# Designing a Minibinder for a Streptomyces Thioesterase Domain: Substitutions Along One Helical Face

An exposed tyrosine near the start of a target helix gives this site its character: a broad aromatic surface with small serines beside it and charged residues around it. The target is a polyketide synthase thioesterase domain-containing protein from Streptomyces, and the sequence shown may be only one domain of it. The binder is an 89-residue helical minibinder.

Target sequence: MAPSPHSGLWLRLYRPASEARTRLVCFPHAGGSASYYHSVARTLAPHIEVLAVQYPGRQDRRHEPPVASLAELAAAVDDALGPWLDKPYAFFGHSMGALLAFEVVRRLEDRGERGPHRLFASGRRAPSCPRTENIHLRSDQGIVAHLKRLRSTDPMLLEDEELLAMFLPALRADYKAVETYEGSRADVGCPVTVFSGESDPLTTRAEAEAWHAHTRREAEVLFYPGGHFFLDDHAAEVLEVIRKRTAQDQDSPHEFSS

Starting binder sequence: MEDIKEFLNEEVVNVVDDYAEKYLRKYGISNMRIIELLANFAYVVLDEKIEEYSERNENGKGGVITFEDLEEIIDKLEDRLEKLIRRLR

The predicted pose of the binder on its target:
């Protein structure tokens, strides 16, 4: 079998860019899928090669049981990344994906691996700012109401019984993974760029700024109009920041130091 | 050919990419949700088509999905995706 752009269960390579000098690994939000980042891969190619993470229980992994533990998700992604660390790379994650990306950086550093040149954490309060949330325990209708309030899922999906039936089990597992995360005071050895919605009910300004305590390098926090899914309206601006920081990091590579 | 499902899953990505290219030019590139919605729907359709071919092949001695069968599956997927896109309007 010829090599696939999906060279494993966990990573999708929608736009191979063999001559790119760096990679961006993108971690979807709860209920999201790798294809959310399809347009990101197209936009950033050929200068940045995008790998999108595909969690079990959705799309081409729809027949696998979903994973409801953030630690298990992080371990699996860490294992899958090995062949892809031959170039400089950064992580981008939104919501659950930001938290998961942070934990994957910690795993890489704990075993002495060169970490990403930057973590882009989008739409998620800092790891030291847990809240008590029980969305995964609600009825299907309760979860749907929550999704509508956050504008996190297209109304067409929520009104189609076949799509919803495929989607909800993985979504519930994703919420459980996030909601059972106990928080962390750990830090990472790479710079952190935080993107946050000004009106996001799930992240206050203070909770976004708390990311400063989670890196041994610099952190910056950028705010955009909108709520939890401000990316839907501001993707171009966010991608431009990603391009600029990636170029800066290439010209002045950051080092781990203890 | 145990990898037929894997190959078809990869072709879904190609089909969704082709439709996204067509409709992102029309609606702008900022709609990350429509690609994800198209992909979700495509996998429902793919499951339907794989089941249809499995039932057909149980009645025959071949039991192997051919390239012609694959082309037919992709064409049917494209028909269903066009119908979904009309519903999004």
């Amino acid at each position: 079998m010829a090599p696939s752009p999906h060279s494993g269960l966990w990573l999708r390579l929608y736009r191979p860019a063999s001559e790119a000098r760096t990679r961006l690994v993108c971690f979807p939000h709860a209920g999201g899928s790798a294809s959310y980042y399809h347009s990101v891969a197209r936009t950033l190619a050929p200068h940045i090669e995008v790998l999108a993470v595909q969690y079990p229980g959705r799309q081409d992994r729809r027949h696998e049981p979903p994973v409801a533990s953030l630690a298990e998700l992080a371990a699996a992604v860490d294992d899958a990344l090995g062949p892809w660390l031959d170039k400089p790379y950064a992580f981008f994650g939104h919501s659950m994906g930001a938290l998961l990306a942070f934990e994957v950086v910690r795993r890489l550093e704990d075993r002495g691996e060169r970490g990403p040149h930057r973590l882009f954490a989008s739409g998620r309060r800092a790891p030291s700012c847990p809240r008590t949330e029980n969305i995964h325990l609600r009825s299907d209708q309760g979860i749907v109401a929550h999704l509508k309030r956050l504008r996190s899922t297209d109304p067409m999906l929520l009104e189609d019984e076949e799509l919803l039936a495929m989607f909800l089990p993985a979504l519930r597992a994703d919420y459980k993974a996030v909601e059972t995360y106990e928080g962390s005071r750990a830090d990472v050895g790479c710079p952190v760029t935080v993107f946050s919605g000004e009106s996001d009910p799930l992240t206050t300004r203070a909770e976004a700024e708390a990311w400063h305590a989670h890196t041994r390098r610099e952190a910056e926090v950028l705010f955009y109009p909108g709520g939890h899914f401000f990316l839907d309206d501001h993707a171009a601006e966010v991608l431009e920041v990603i391009r600029k920081r990636t170029a800066q990091d290439q010209d002045s590579p950051h080092e781990f130091s203890s | 050919m145990e990898d037929i499902k894997e190959f078809l899953n990869e072709e879904v990505v190609n089909v969704v990419d082709d439709y996204a290219e067509k409709y992102l030019r029309k609606y702008g590139i900022s709609n990350m949700r429509i690609i994800e919605l198209l992909a979700n729907f495509a996998y429902v359709v793919l499951d339907e088509k794989i089941e249809e071919y499995s039932e057909r092949n149980e009645n025959g001695k071949g039991g192997v999905i051919t390239f012609e069968d694959l082309e037919e599956i992709i064409d049917k997927l494209e028909d269903r995706l066009e119908k979904l896109i009309r519903r999004l309007r």

That tyrosine is target Tyr36. In the starting design, binder Met32, Arg33 and Glu36 all meet it. Further along, binder Asp47 pairs with target Arg62, while binder Asn40, Phe41 and Val44 face target Leu163 and Met166. Every structure and every binding effect described here comes from computation; none was measured.

Each mutant below is compared with the running best, which at first is the starting design.

## Glu21Arg and Glu36Arg

Glu21, on the binder's first helix, forms a salt bridge with target Arg42. Glu36, on its second helix, rests against target Gly32, Ser33 and Tyr36 and hydrogen-bonds to the backbone of Ser33. Both substitutions replace an acid with a base.

So, the Glu21Arg and Glu36Arg variant versus the running best: it is predicted to bind weaker. The starting design stays in place. The new side chains have no reliably modelled placement, so the reason is tentative, but Arg21 would bring positive charge towards an already positive Arg42.

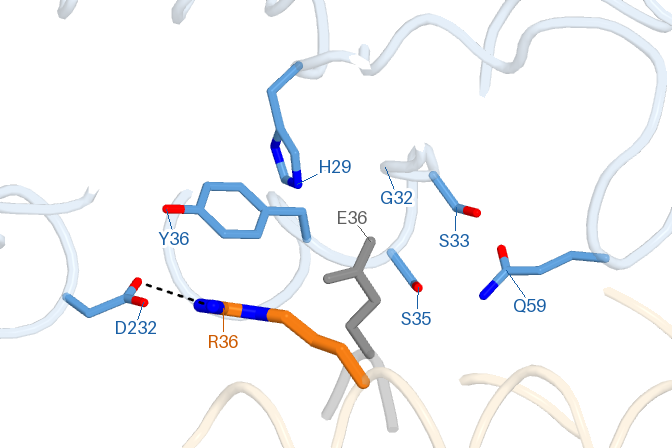
Close-up of Glu36Arg, with the old side chain in gray, the new one in orange and target residues including Ser33, Tyr36 and Gln59 in blue. Throughout, dashed lines are the polar contacts of just the one model drawn; the description keeps to bonds found in a majority of the models.

## Ser30Asp and Ala39Met

Ser30, in a binder loop, makes slight contact with target Asp232. Ala39, on the second helix, only grazes target Ser35 and Gln59.

Ser30Asp and Ala39Met together render the binder more potent at binding the target, by prediction, and both are carried forward. Met39 now lies firmly against Ser35, while Asp30 merely brushes Ser39. Elsewhere, binder Val44 gains Glu162 and Leu163. Met39's larger apolar side chain may help by covering more surface, though the pair was not separated.

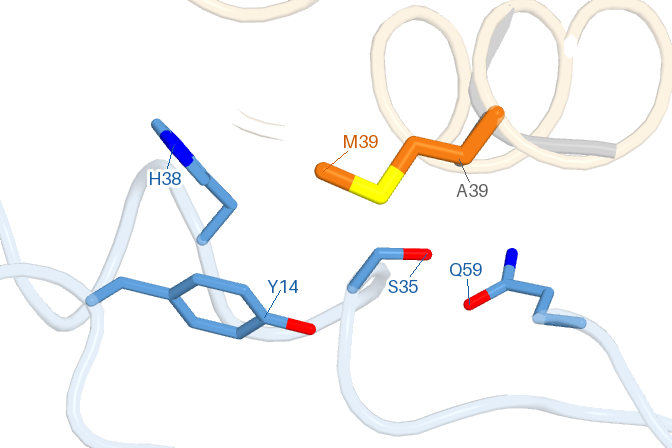
Close-up of Ala39Met beside target Ser35, His38 and Gln59.

## Asp47Met and Glu48Ser

Asp47 sits against target Arg62 and forms a salt bridge with it. Its neighbor Glu48 lies near target Glu162, a pairing of like charges.

Asp47Met and Glu48Ser yield a binder that, compared to the running best, is predicted to grip the target far less firmly. The running best is unchanged. Met47 only skims Arg62, Ser48 has no lasting contact, and the binder settles differently, losing Asn9's contact with target Asp60. Loss of the acid facing Arg62 is a likely contributor; relieving the like-charge pairing does not make up for it.

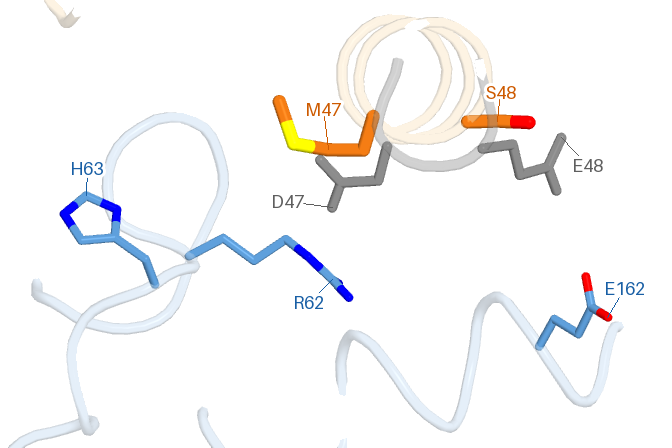
Close-up of Asp47Met and Glu48Ser beside target Arg62, His63 and Glu162.

## Tyr43Phe and Val44Leu

Tyr43, on the second helix, covers target Gln59, Asp60 and Arg62. Val44 lies against Glu162, Leu163 and Met166.

Here's my read on Tyr43Phe and Val44Leu: probably a gain in affinity, as modelled, so both join the running best. Each new side chain keeps its predecessor's contacts. Binder Asn9 now hydrogen-bonds to Arg62 and to the backbone of Asp60. Leu44's extra apolar bulk may suit Leu163 and Met166, but the contacts do not say which substitution matters more.

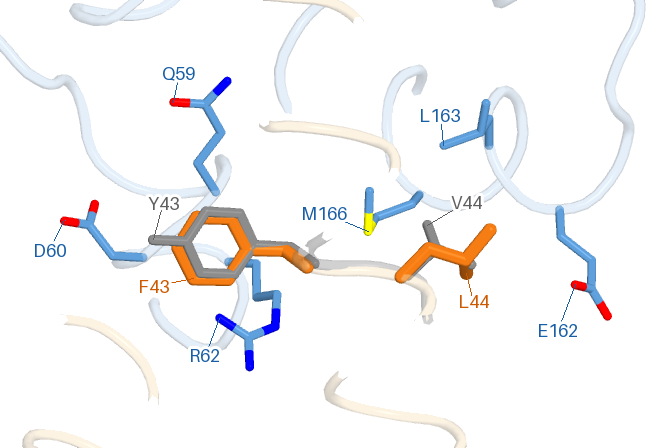
Close-up of Tyr43Phe and Val44Leu beside target Gln59, Asp60, Arg62, Glu162, Leu163 and Met166.

## Glu36Asp and Met39Leu

Binder Glu36 hydrogen-bonds to the backbone of target Ser33 and rests on Ser33 and Tyr36. Met39 covers Ser35 and Gln59.

By the model's reckoning, the Glu36Asp and Met39Leu variant is a weaker binder than the running best, which therefore stands. Asp36 actually gains hydrogen bonds, including ones to Ser35 and Gln59, so its own contacts do not explain the result. Leu39 loses Gln59, and the binder shifts, giving up Asn9's contacts with Asp60 and Arg62; that lost coverage may outweigh the new polar contacts.

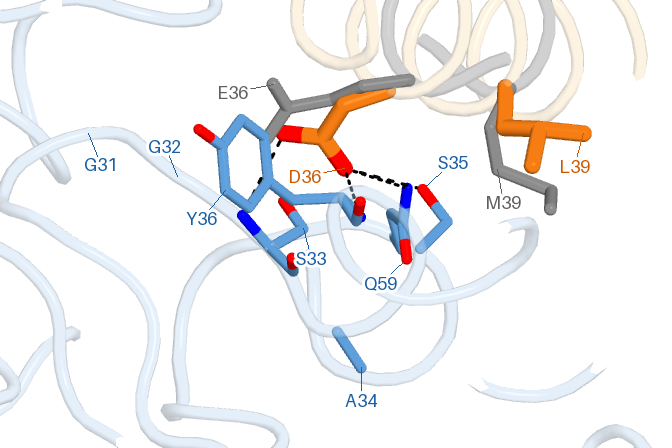
Close-up of Glu36Asp and Met39Leu beside target Ser33, Ser35, Tyr36 and Gln59.

## Arg25Glu and Asp47Asn

Arg25, on the first helix, has no lasting contact with the target. Asp47 again holds target Arg62 through packing and a salt bridge.

The thing to know about Arg25Glu combined with Asp47Asn is that it greatly weakens the predicted interaction with the target. Neither substitution is kept. Glu25 still touches nothing lasting. Asn47 stays against Arg62 and hydrogen-bonds to it, but a neutral side chain cannot replace the salt bridge, a plausible source of the loss. Asn9 also lets go of Asp60 and Arg62.

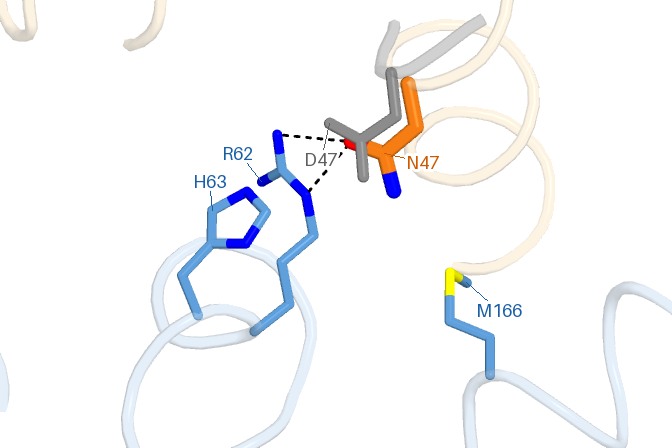
Close-up of Asp47Asn beside target Arg62, His63 and Met166.

## Val13Arg and Ile35Val

Val13, on the first helix, makes slight contact with target Tyr14. Ile35, on the second, lies against target His38.

So, the Val13Arg and Ile35Val variant versus the running best: it is predicted to bind tighter, and it becomes the new running best. Arg13 forms a salt bridge with target Asp60, despite sitting near the like-charged Arg12. Val35 keeps His38. The new charge pairing is a reasonable explanation, but the contribution of the smaller Val35 remains unresolved.

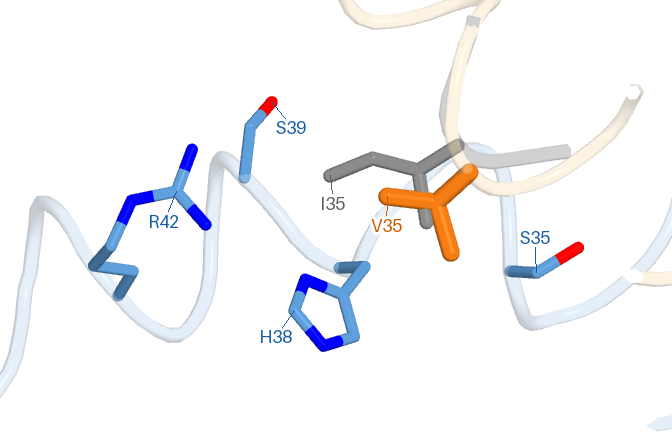
Close-up of Ile35Val beside target Ser35, His38, Ser39 and Arg42.

## Leu24Gln and Met32Asp

Leu24, on the first helix, just reaches target Arg42. Met32, in the loop before the second helix, covers target Tyr36, Tyr37 and Leu231.

Leu24Gln and Met32Asp together render the binder less potent at binding the target, by prediction, and are dropped. Gln24 remains marginal. Asp32 hydrogen-bonds to Ser39, both side chain and backbone, but loses Tyr37 and Leu231. A small charged group probably suits this aromatic and apolar patch less well than methionine.

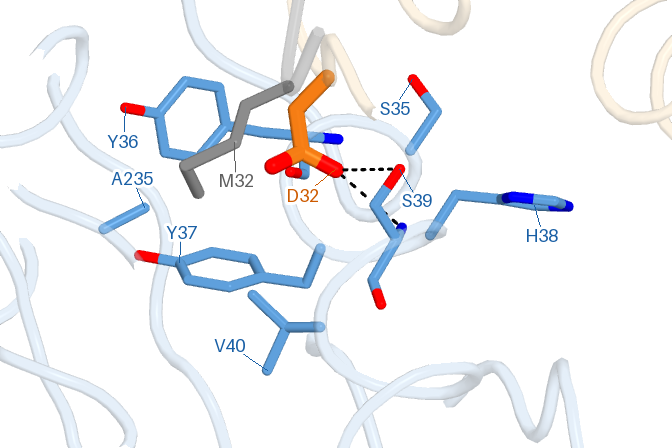
Close-up of Met32Asp beside target Tyr36, Tyr37, His38 and Ser39.

## Arg33Asn and Met39Gln

Arg33, at the start of the second helix, lies against target Tyr36, Ser152, Phe229 and Asp232. It also hydrogen-bonds to the backbone of Arg151 and Ser152 and forms a salt bridge with Asp232. Met39 covers Ser35 and Gln59.

Arg33Asn and Met39Gln yield a binder that, compared to the running best, is predicted to grip the target far less firmly. The running best holds. Asn33 retains only slight contacts, Gln39 hydrogen-bonds to Ser35, and the binder shifts. Asparagine is shorter and uncharged, so losing Arg33's wide reach and its salt bridge likely matters, though Gln39 may share the cost.

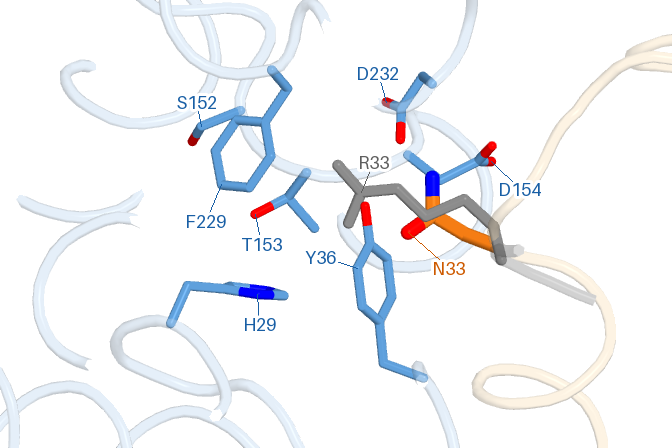
Close-up of Arg33Asn beside target Tyr36, Ser152, Asp154, Phe229 and Asp232.

## Val35Leu and Phe41Tyr

Val35 rests on target His38. Phe41, also on the second helix, makes only slight contact with target Leu163.

Here's my read on Val35Leu and Phe41Tyr: probably a large loss in affinity, as computed, and neither is adopted. Yet both new side chains keep their old contacts. Binder Asp17 loses its salt bridge with target Arg15, while Asn9 gains a hydrogen bond to Arg62. These changes do not convincingly explain so large an effect.

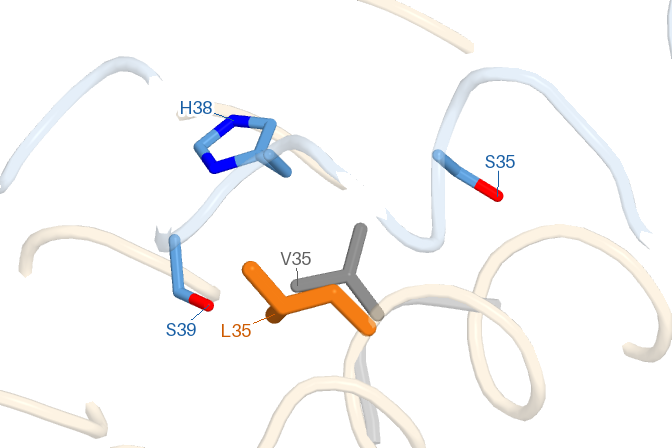
Close-up of Val35Leu beside target Ser35, His38 and Ser39.

## Leu37Phe and Leu44Ala

Leu37 lies against target Asp154 and Met156. Leu44 covers Glu162, Leu163 and Met166.

By the model's reckoning, the Leu37Phe and Leu44Ala variant is a far weaker binder than the running best, which is retained. Phe37 exchanges Asp154 for Leu157. Ala44 only grazes Leu163 and Met166, and the binder shifts away from Asn9's contacts with Asp60. Alanine's small size probably leaves the apolar patch poorly covered, though Phe37 could also contribute.

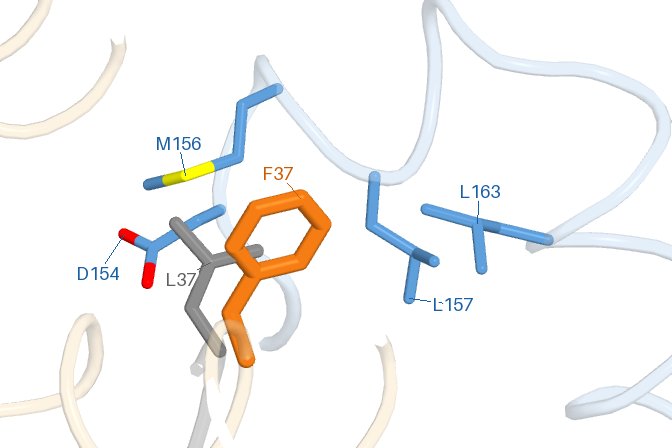
Close-up of Leu37Phe beside target Asp154, Met156, Leu157 and Leu163.

## Asn31Asp and Arg86Lys

Asn31 sits in the loop before the second helix and Arg86 on the third helix. Neither has lasting contact with the target.

The thing to know about Asn31Asp with Arg86Lys is that it leaves the predicted interaction with the target about the same. The running best is not replaced. Both positions remain without lasting contact, which fits the small effect. Nearby, Asp30 gains a hydrogen bond to target Thr43.

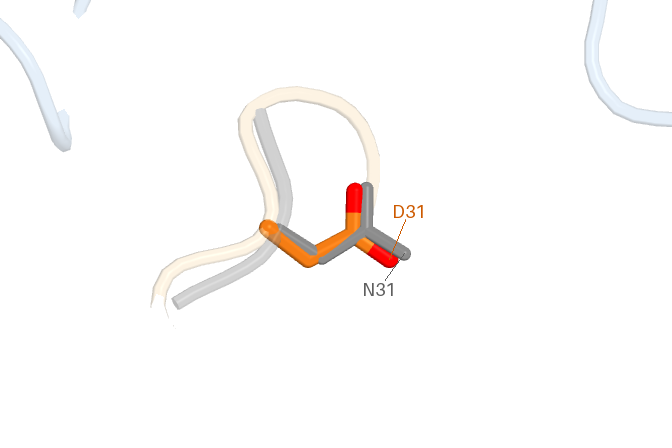
Close-up of Asn31Asp, with no target residue near enough to be drawn.

## Met39Asn and Glu48His

Met39 covers target Ser35 and Gln59. Glu48 sits near the like-charged target Glu162.

So, the Met39Asn and Glu48His variant versus the running best: it is predicted to bind weaker, and is set aside. Asn39 keeps Gln59 but loses Ser35. His48 forms a hydrogen bond with Glu162, an apparent local improvement. The shorter, polar Asn39 may cover the surface less well, but the combined mutant does not isolate that cost.

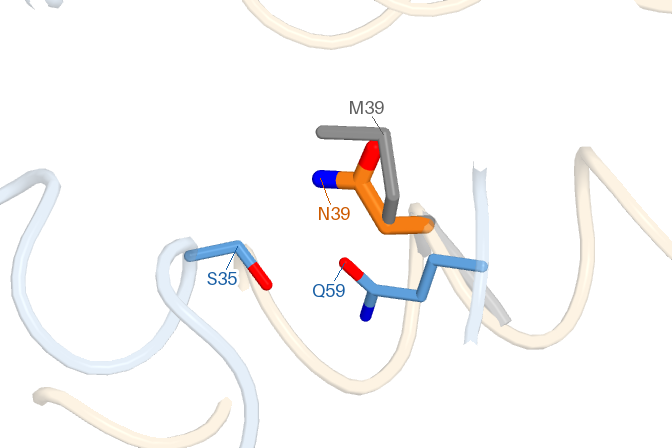
Close-up of Met39Asn beside target Ser35 and Gln59.

## Asp30Gln and Phe43Gln

Asp30 now forms a salt bridge with target Arg42. Phe43 covers target Gln59, Asp60 and Arg62.

Asp30Gln and Phe43Gln together render the binder far less potent at binding the target, by prediction, so the running best remains. Gln30 merely grazes Asp232. Gln43 gains a hydrogen bond to Arg62 but loses Asp60. The loss of a salt bridge at one position and an aromatic surface at the other are both plausible causes.

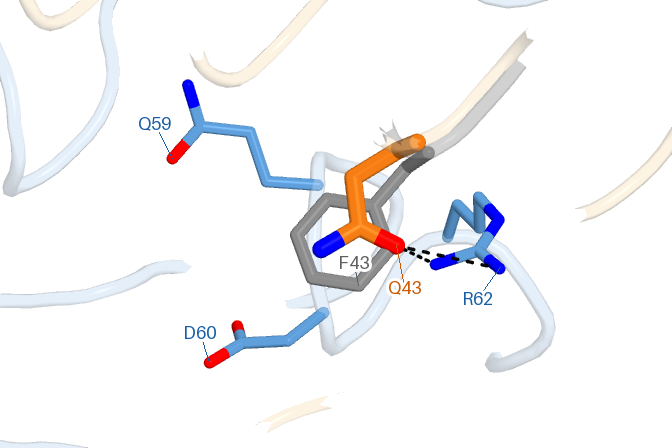
Close-up of Phe43Gln beside target Gln59, Asp60 and Arg62.

## Asn40Val and Leu88Met

Asn40, on the second helix, hydrogen-bonds to target Gln59 and rests on Leu157. Leu88, near the binder's end, lies against Met156.

Asn40Val and Leu88Met yield a binder that, compared to the running best, is predicted to grip the target less firmly. Neither is carried forward. Val40 keeps Leu157 but cannot make a side-chain hydrogen bond to Gln59, a likely part of the loss. Met88 still meets Met156.

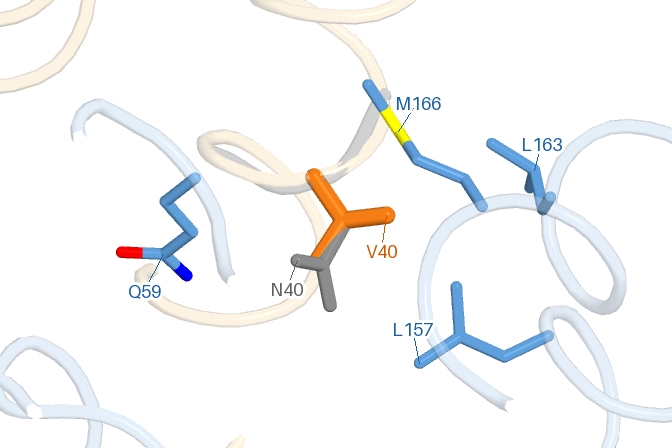
Close-up of Asn40Val beside target Gln59, Leu157, Leu163 and Met166.

## Leu24Arg and Leu37Ile

Leu24 just reaches target Arg42. Leu37 lies against Asp154 and Met156.

Here's my read on Leu24Arg and Leu37Ile: probably no real difference in affinity, as modelled, and the running best stays. Arg24 lies against Arg42 despite their like charges, while Ile37 keeps Asp154 and exchanges Met156 for Leu157. Isoleucine's similar size and apolar character may explain why position 37 tolerates it.

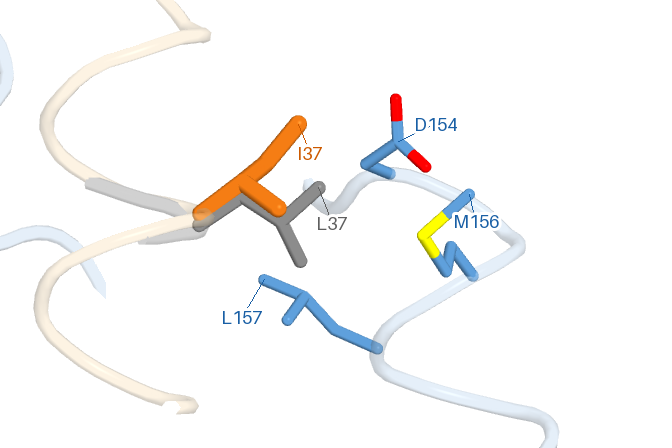
Close-up of Leu37Ile beside target Asp154, Met156 and Leu157.

## The Final Design

The overall best is the Val13Arg and Ile35Val mutant, which also carries Ser30Asp, Ala39Met, Tyr43Phe and Val44Leu. It is predicted to bind far better than the starting design.

Final binder sequence: MEDIKEFLNEEVRNVVDDYAEKYLRKYGIDNMRIVELLMNFAFLVLDEKIEEYSERNENGKGGVITFEDLEEIIDKLEDRLEKLIRRLR

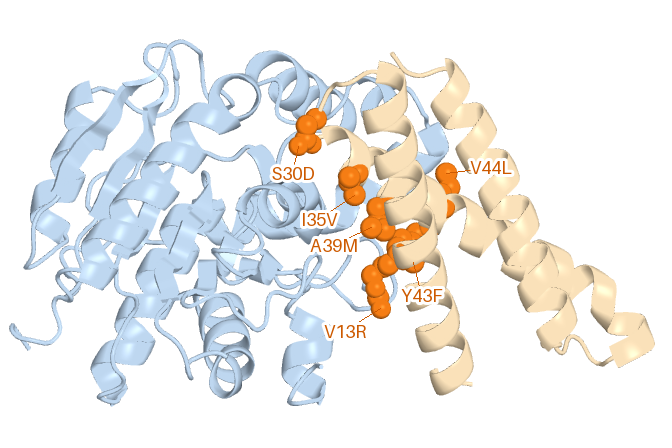
The whole final complex, with the target in pale blue, the binder in pale orange and the side chains that differ from the start as orange spheres.

## What This Target Wants from a Binder

The predictions favor a second helix that combines apolar cover with a few well-placed charges. Around target Tyr36, Met32 supplies apolar bulk, Arg33 reaches Asp232, and Glu36 engages the backbone of Ser33. Replacements at all three accompany predicted losses, although always alongside another substitution.

At position 39, methionine is the favored choice: its arrival accompanies a gain, while leucine, glutamine and asparagine each appear in weaker mutants. Position 43 favors an aromatic side chain over glutamine, and position 44 favors leucine, with alanine probably too small. Valine is the best-supported choice at position 35, but the contacts do not explain why leucine fares badly there. Position 37 accepts isoleucine; phenylalanine remains in doubt because it was tried with Ala44.

Charge should answer charge. Asp47 opposite target Arg62 is the clearest case, since methionine and asparagine both accompany large predicted losses. Arg13 facing Asp60 and Asp30 facing Arg42 also fit, with less certainty. Asn40 is worth keeping for its hydrogen bond to Gln59.

The predictions advise against trading broad contact for an isolated hydrogen bond, or an acid for a neutral side chain opposite Arg62. Glu48's closeness to Glu162 looks unfavorable, yet neither serine nor histidine there comes with a gain. Positions 31 and 86 offer more freedom, at least for the conservative changes tried.